Scientist: Which surface of the target does this binder cover?

Colleague: The target is a bacterial nucleotidyltransferase, and the binder lies across a mostly helical patch formed by segments near the two ends of its chain. Exposed leucines and alanines sit there among polar side chains.

Scientist: Here is the target sequence: MKKNERLQQLTNAYQRLRESLEFPLSEPLVLDAAIQRFEFTFELAWKTLKIILEDQGFLCHSPKSCLKEAFKMGWIHDEENWIGLLKARNMTSHVYDEGMARDIYKTIKDKHHLFQSLILALNAIQLSEL

And here is the starting design, a 91-residue minibinder: NIMTKEQAEKIVKLKEELIELVEKDKKLSPQQKRLIIKLLNLIIKLVKKIEGEEDTKDVVEDIIDDLEIIKVFMNDEEKKVIDKIIKELKQ

How do they meet?

Colleague: The structures and binding outcomes are all computational estimates, and none has been measured. The binder's second helix lays Leu35, Ile36, Leu39, Leu42, Ile43 and Leu46 along the target from Ser117 to Leu130. On its third helix, Ile69 and Val72 reach the target's first helix, while Phe73 sits among target Tyr14, Arg18, Gln116, Ile119 and Leu120.

Scientist: The starting design is our current lead. What happens with Gln32Asp and Leu39Asn?

Colleague: That candidate is predicted to bind worse. In the lead, binder Gln32 rests against target Gln116, and Leu39 covers target Leu120, Asn123 and Ala124. The model cannot place the candidate reliably, so there are no new contacts to compare, and neither replacement can be singled out.

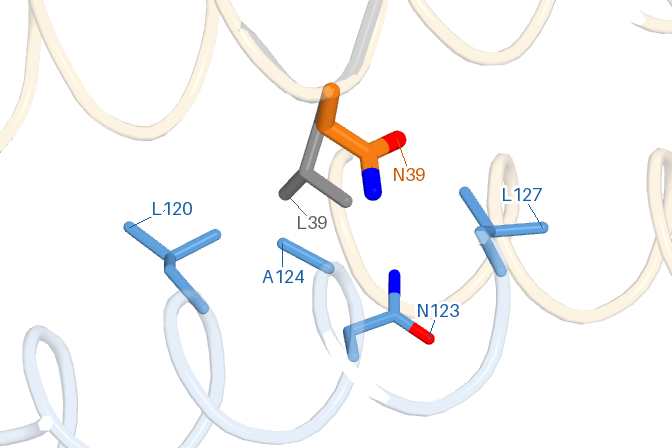
Leu39Asn is overlaid on the lead's pose near target Leu120, Asn123, Ala124 and Leu127, with the old side chain gray, the new one orange and target residues blue. Each close-up shows one of several predicted models, with close polar atoms joined by dashes; a bond that most other predictions lack is treated as absent in the text.

Scientist: What about Gln31Tyr with Gln32Asp?

Colleague: This brings a large predicted gain. Binder Gln31 only grazed the target, whereas Tyr31 lays its ring against target His77 and Ser117. Asp32 hydrogen-bonds to target Gln116 and Ser117 and also touches Leu120. Farther along, binder Leu42 picks up target Ser128. A broad ring and a carboxylate that accepts hydrogen bonds plausibly suit this polar edge, though their shares cannot be separated. This becomes the current lead.

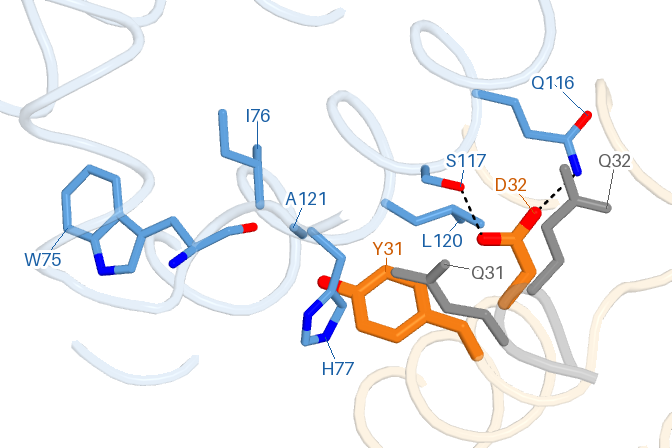
Gln31Tyr and Gln32Asp are shown with target residues including His77, Gln116, Ser117 and Leu120.

Scientist: How do Asp32Asn, Leu46Tyr and Glu61Val fare?

Colleague: Predicted affinity is far lower. The binder adopts a different pose. Asn32 bonds to target Glu43 and Lys47 instead of Gln116 and Ser117, and Tyr46 meets target Leu29, where Leu46 lay against Leu127 and Leu130. Position 61 makes no lasting contact in either design. Losing the charge at 32 or enlarging 46 could have unsettled the original fit.

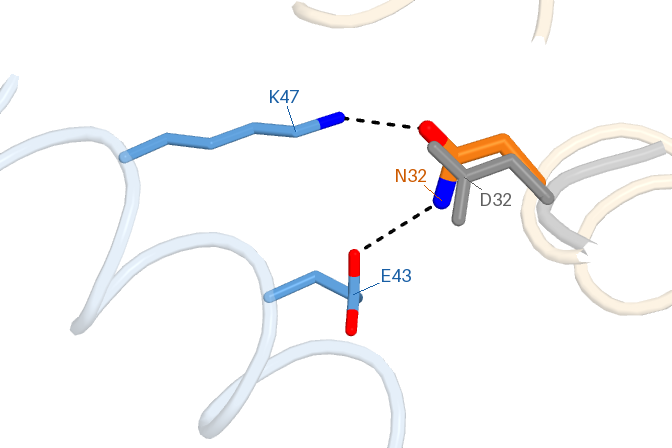
Asp32Asn is shown near target Glu43 and Lys47, with the lead overlaid on the candidate's pose.

Scientist: And Leu39Pro together with Leu42Met?

Colleague: The pair underperforms badly in silico. The binder's leucines covered the target from Leu120 to Ser128, but the candidate sits elsewhere, with Pro39 against target Gln36 and Phe40, and Met42 against the target's Asp32. Proline lacks the backbone NH that a helix needs, so distortion of the main binding helix is a reasonable suspicion.

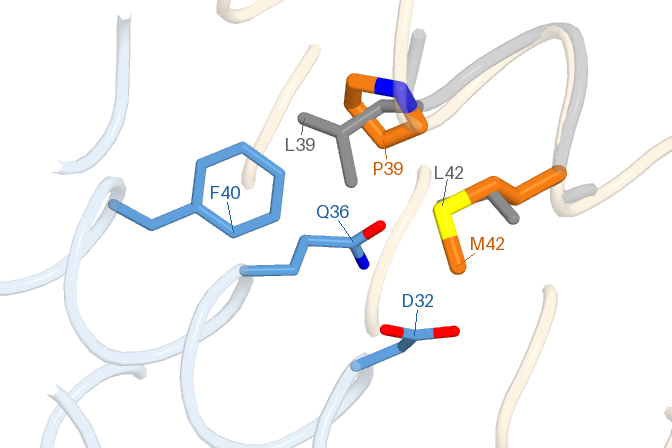
Leu39Pro and Leu42Met appear near target Asp32, Gln36 and Phe40, with the lead overlaid on the candidate's pose.

Scientist: Suppose the replacements are Ile36Met, Leu46Phe and Asp62Thr.

Colleague: That candidate is much less likely to bind, by the model. In the lead, binder Ile36 touches target Leu120, Leu46 touches Leu127 and Leu130, and Asp62 brushes Asn4. No dependable arrangement emerges for the candidate. A ring at 46 again accompanies a loss, which may indicate limited room, but the other replacements could be responsible.

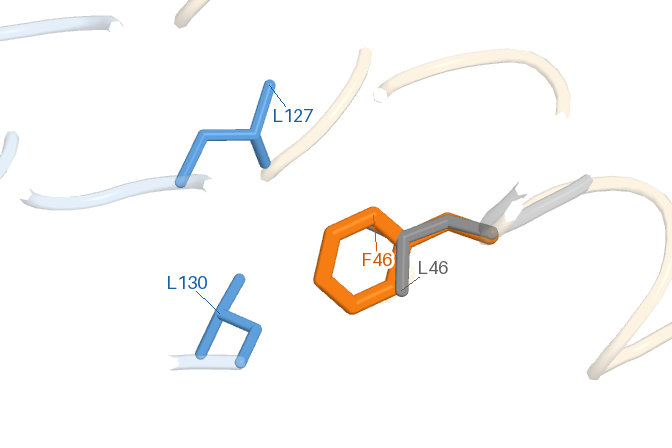
Leu46Phe is overlaid on the lead's pose beside target Leu127 and Leu130.

Scientist: What comes of Leu28Trp, Asp65Ser and Phe73Tyr?

Colleague: A large predicted loss. Binder positions 28 and 65 remain at the fringe of the interface. Phe73 sat among target Tyr14, Gln116, Ile119 and Leu120, and Tyr73 keeps most of these, adding Thr11 but giving up Leu120. The hydroxyl may displace the ring in this largely nonpolar pocket, although such modest contact changes do not fully explain the drop.

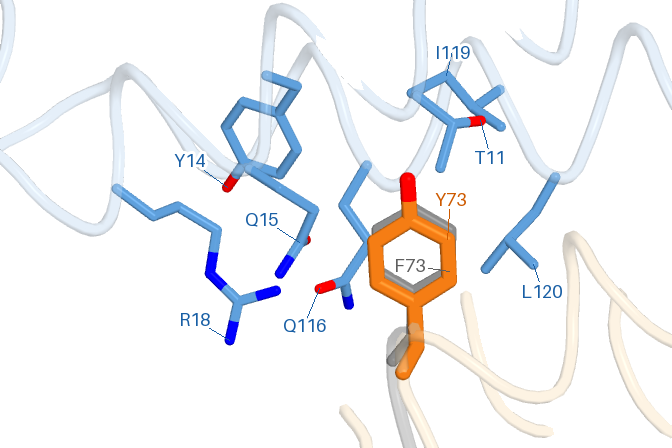
Phe73Tyr is shown among target Thr11, Tyr14, Gln116, Ile119 and Leu120.

Scientist: How about Leu39Ile, Asp62Glu and Phe73Leu?

Colleague: Predicted binding is far worse. The model finds no trustworthy placement, so the contacts offer no explanation. Each replacement looks conservative, yet binder Leu39 and Phe73 both border target Leu120, and the candidate reshapes them at once. Isoleucine branches closer to the backbone than leucine, and leucine has less reach than phenylalanine.

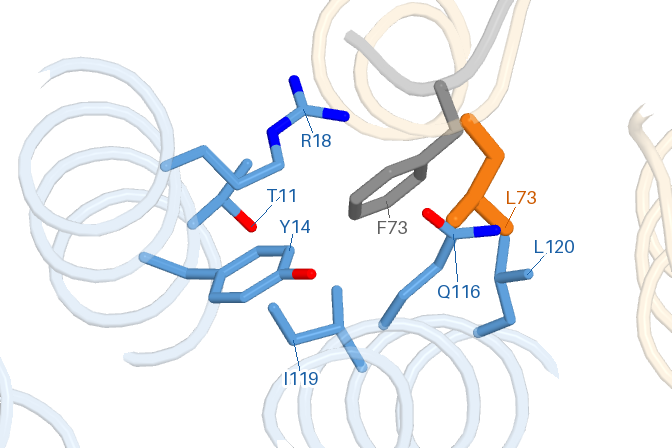
Phe73Leu is overlaid on the lead's pose among target Tyr14, Gln116, Ile119 and Leu120.

Scientist: What does the model make of Leu42His and Asp65Leu?

Colleague: It rates them much less likely to bind. Binder Leu42 lay against target Leu127 and Ser128, while His42 finds no lasting partner. Leu65 meets target Arg16, where Asp65 only skimmed Asn4 and Gln8. The pose shifts, separating binder Leu39 from target Leu120 and binder Ile43 from target Leu127. A polar ring may fit poorly at 42, or the new leucine may favor the shifted arrangement.

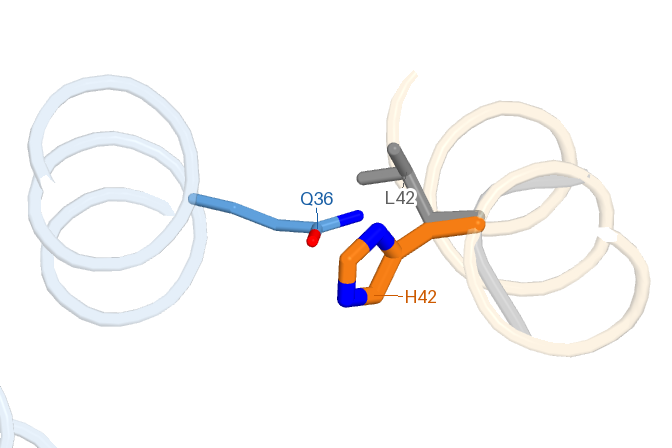
Leu42His is shown near target Gln36, with the lead overlaid on the candidate's pose.

Scientist: Consider Asp65Thr and Phe73Thr.

Colleague: Predicted affinity falls sharply. Binder Thr65 stays as peripheral as the aspartate was. Thr73 still touches target Gln116 and Leu120, but loses Tyr14 and Ile119. The likeliest reading is that threonine is too short to span the pocket between the target's two helices.

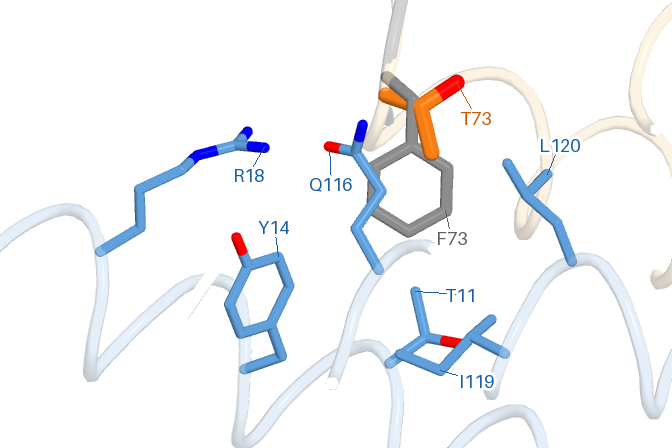
Phe73Thr is shown with target Tyr14, Gln116, Ile119 and Leu120.

Scientist: What happens with Leu39Asn and Phe73Asn?

Colleague: They give a large predicted loss. Binder Asn39 trades some of leucine's nonpolar contact for hydrogen bonds to target Asn123 and the backbone of Leu120 and Ala124. Asn73 bonds to target Arg18 and stays near Gln116, but leaves Tyr14, Ile119 and Leu120. Binder Lys38 gains target Ala124, while binder Asp32 and Leu42 loosen against Ser117 and Ser128, respectively. The new bonds seem unable to make up for an emptied pocket.

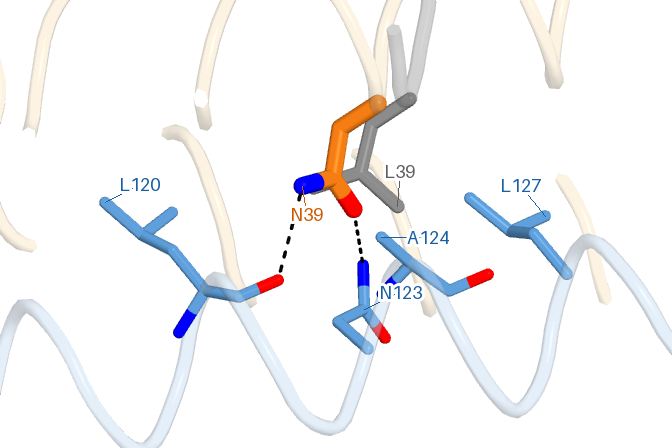
Leu39Asn is shown beside target Leu120, Asn123, Ala124 and Leu127.

Scientist: And Asp65Gln with Phe73His?

Colleague: That candidate underperforms in silico. Binder Gln65 turns a glancing contact into a hydrogen bond with the backbone of target Asn4. His73 retains target Tyr14 and Leu120 and bonds to Gln116, but misses Ile119, and binder Leu39 loses target Leu127. Histidine's smaller, more polar ring probably replaces phenylalanine only in part.

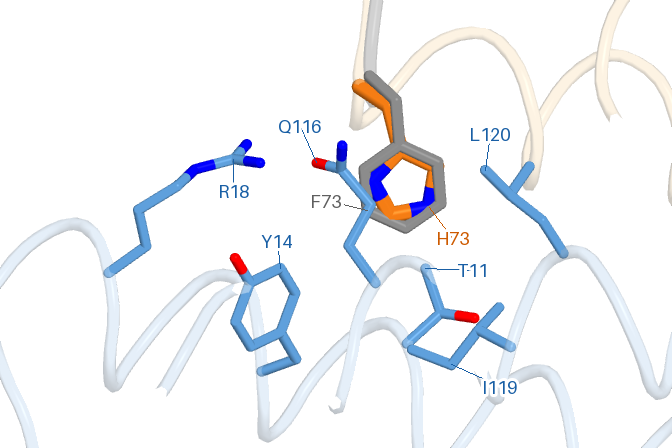
Phe73His is shown among target Tyr14, Gln116, Ile119 and Leu120.

Scientist: How do Ile36Leu and Asp62Lys compare with the lead?

Colleague: They are predicted to bind better. Binder Leu36 touches target Leu120, as isoleucine did. Asp62 hardly reached target Asn4, whereas Lys62 hydrogen-bonds to it and rests against Leu130. Lysine's long carbon chain and terminal amine can serve both kinds of neighbor, and leucine generally favors a helix more than isoleucine does. Either could contribute, and both carry forward in the current lead.

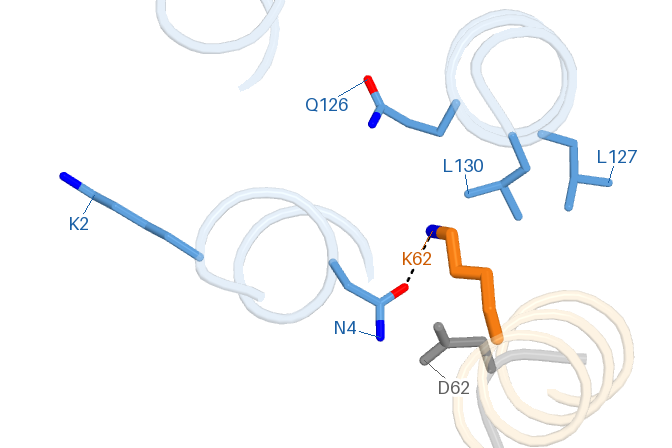
Asp62Lys is shown with target residues including Asn4, Leu127 and Leu130.

Scientist: What about Leu39Asn, Thr56Ala and Asp66Ala?

Colleague: Predicted affinity is higher. Replacing leucine, binder Asn39 again bonds to target Asn123 and the backbone of Leu120 and Ala124, while still touching Leu127. Ala66 keeps the aspartate's contact with target Leu127 and adds a backbone hydrogen bond to Asn123. Position 56 stays off the interface. Binder Lys38 gains target Ala124, though Lys62 loses its bond to Asn4 and binder Ile69 leaves target Thr11.

Removing a charge beside a target leucine may help. Asn39 also appeared in losing candidates, so its value may depend on its company, which here includes both Asp32 and Phe73. This is now the current lead.

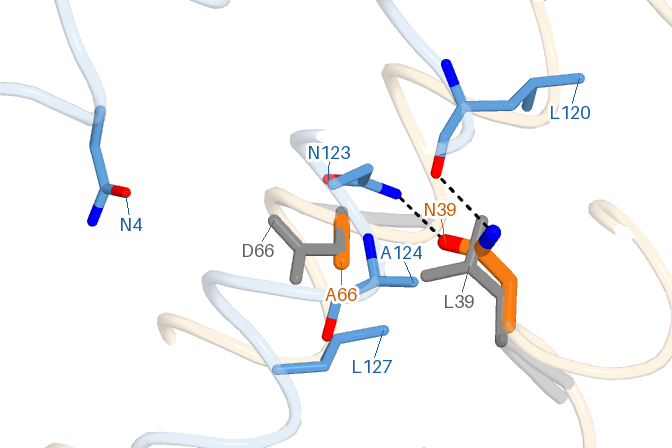
Leu39Asn and Asp66Ala are shown with target Leu120, Asn123, Ala124 and Leu127.

Scientist: What follows from Asp32Glu and Asn39Ser?

Colleague: Predicted binding is about the same. Binder Glu32 preserves the hydrogen bonds to target Gln116 and Ser117, and Tyr31 gains one to the backbone of target Trp75. Ser39 gives up the asparagine's bonds and only skims the target, while binder Leu35, Lys38 and Leu42 also lose some contact. Either these changes offset each other, or the bonds at 39 matter less than they appear to. The lead stays.

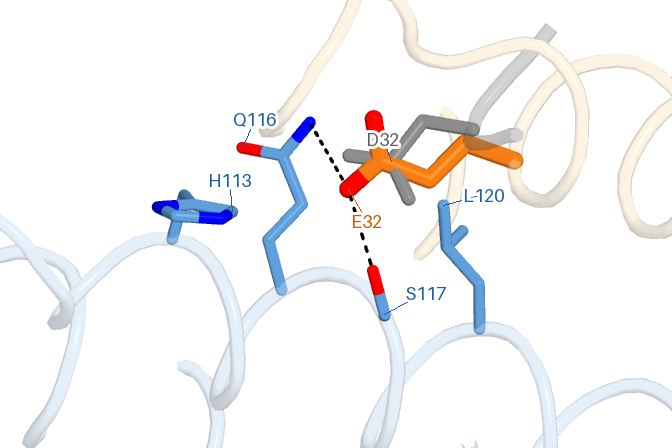
Asp32Glu is shown with target His113, Gln116, Ser117 and Leu120.

Scientist: And if the candidate has Leu28Ile and Leu35Glu?

Colleague: It is essentially level in silico. Binder position 28, in a loop, goes from brushing target Gln116 to having no regular partner. Glu35 keeps target Leu120 but drops Ser117 and Ala121, and binder Asn39 loses its bond to target Ala124. Position 35 seems tolerant, perhaps because glutamate's carbon stem still covers the leucine. Neither replacement is kept.

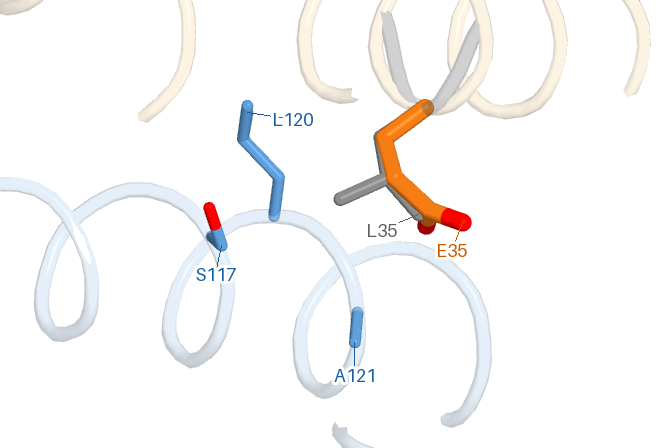
Leu35Glu is shown beside target Ser117, Leu120 and Ala121.

Scientist: How do Tyr31Phe and Phe73Met fare?

Colleague: Predicted affinity hardly moves. Binder Phe31 meets target His77 and Ser117 just as tyrosine did, suggesting the hydroxyl is dispensable. Met73 loses target Leu120 but holds Tyr14, Gln116 and Ile119, and binder Asn39 again lets go of the Ala124 backbone. A long, flexible, nonpolar side chain can apparently stand in for the ring. The lead is unchanged.

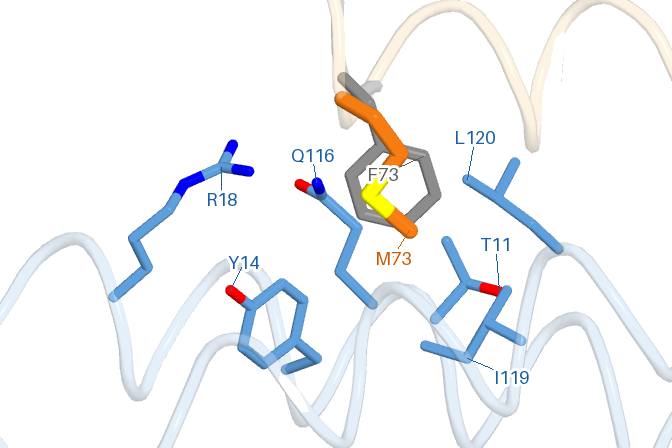
Phe73Met is shown among target Tyr14, Gln116, Ile119 and Leu120.

Scientist: What about Asp65Glu, Ala66Val and Phe73Val?

Colleague: That candidate is less likely to bind, by the model. Binder Glu65 remains peripheral, and Val66 touches target Asn123 and Leu127 without alanine's backbone bond. Of phenylalanine's partners, Val73 keeps only target Gln116. Binder Ile69 regains target Thr11, but Asn39 loses its bond to Ala124 and Leu42 leaves Ser128. Valine is nonpolar, yet probably too short for the pocket.

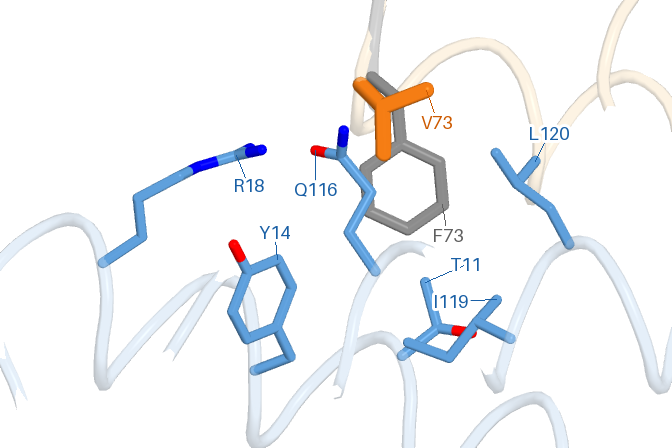
Phe73Val is shown with target Tyr14, Gln116, Ile119 and Leu120.

Scientist: So which design comes out best overall?

Colleague: The one carrying Gln31Tyr, Gln32Asp, Ile36Leu, Leu39Asn, Thr56Ala, Asp62Lys and Asp66Ala. It is predicted to bind far better than the start, and its interface is modelled with confidence.

Its sequence is: NIMTKEQAEKIVKLKEELIELVEKDKKLSPYDKRLLIKNLNLIIKLVKKIEGEEDAKDVVEKIIDALEIIKVFMNDEEKKVIDKIIKELKQ

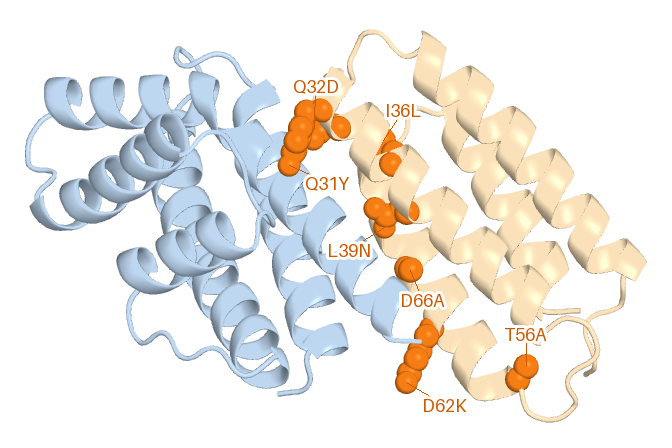
The whole final complex is shown with the target pale blue, the binder pale orange and the side chains that differ from the start as orange spheres.

Scientist: What does this target want from a binder?

Colleague: Every candidate combined replacements, so the lessons for single positions are inferences. At the polar edge, the predictions favor an aromatic ring at binder 31 against target His77, and a carboxylate at 32 facing Gln116 and Ser117. They favor aliphatic side chains at 36, 42, 43 and 46 along target Leu120, Leu127 and Leu130, with lysine at 62 and alanine at 66. Position 39 can hold asparagine bonded to the target's helix, given suitable neighbors. Binder Ile69 and Val72 cover the target's first helix, and 73 wants phenylalanine or methionine, reaching Tyr14 and Ile119.

The predictions argue against short or polar side chains at 73, and even leucine and tyrosine there appear only in losing candidates. They also counsel caution with proline at 39, histidine at 42 and aromatic rings at 46, all of which accompany a displaced or uncertain pose.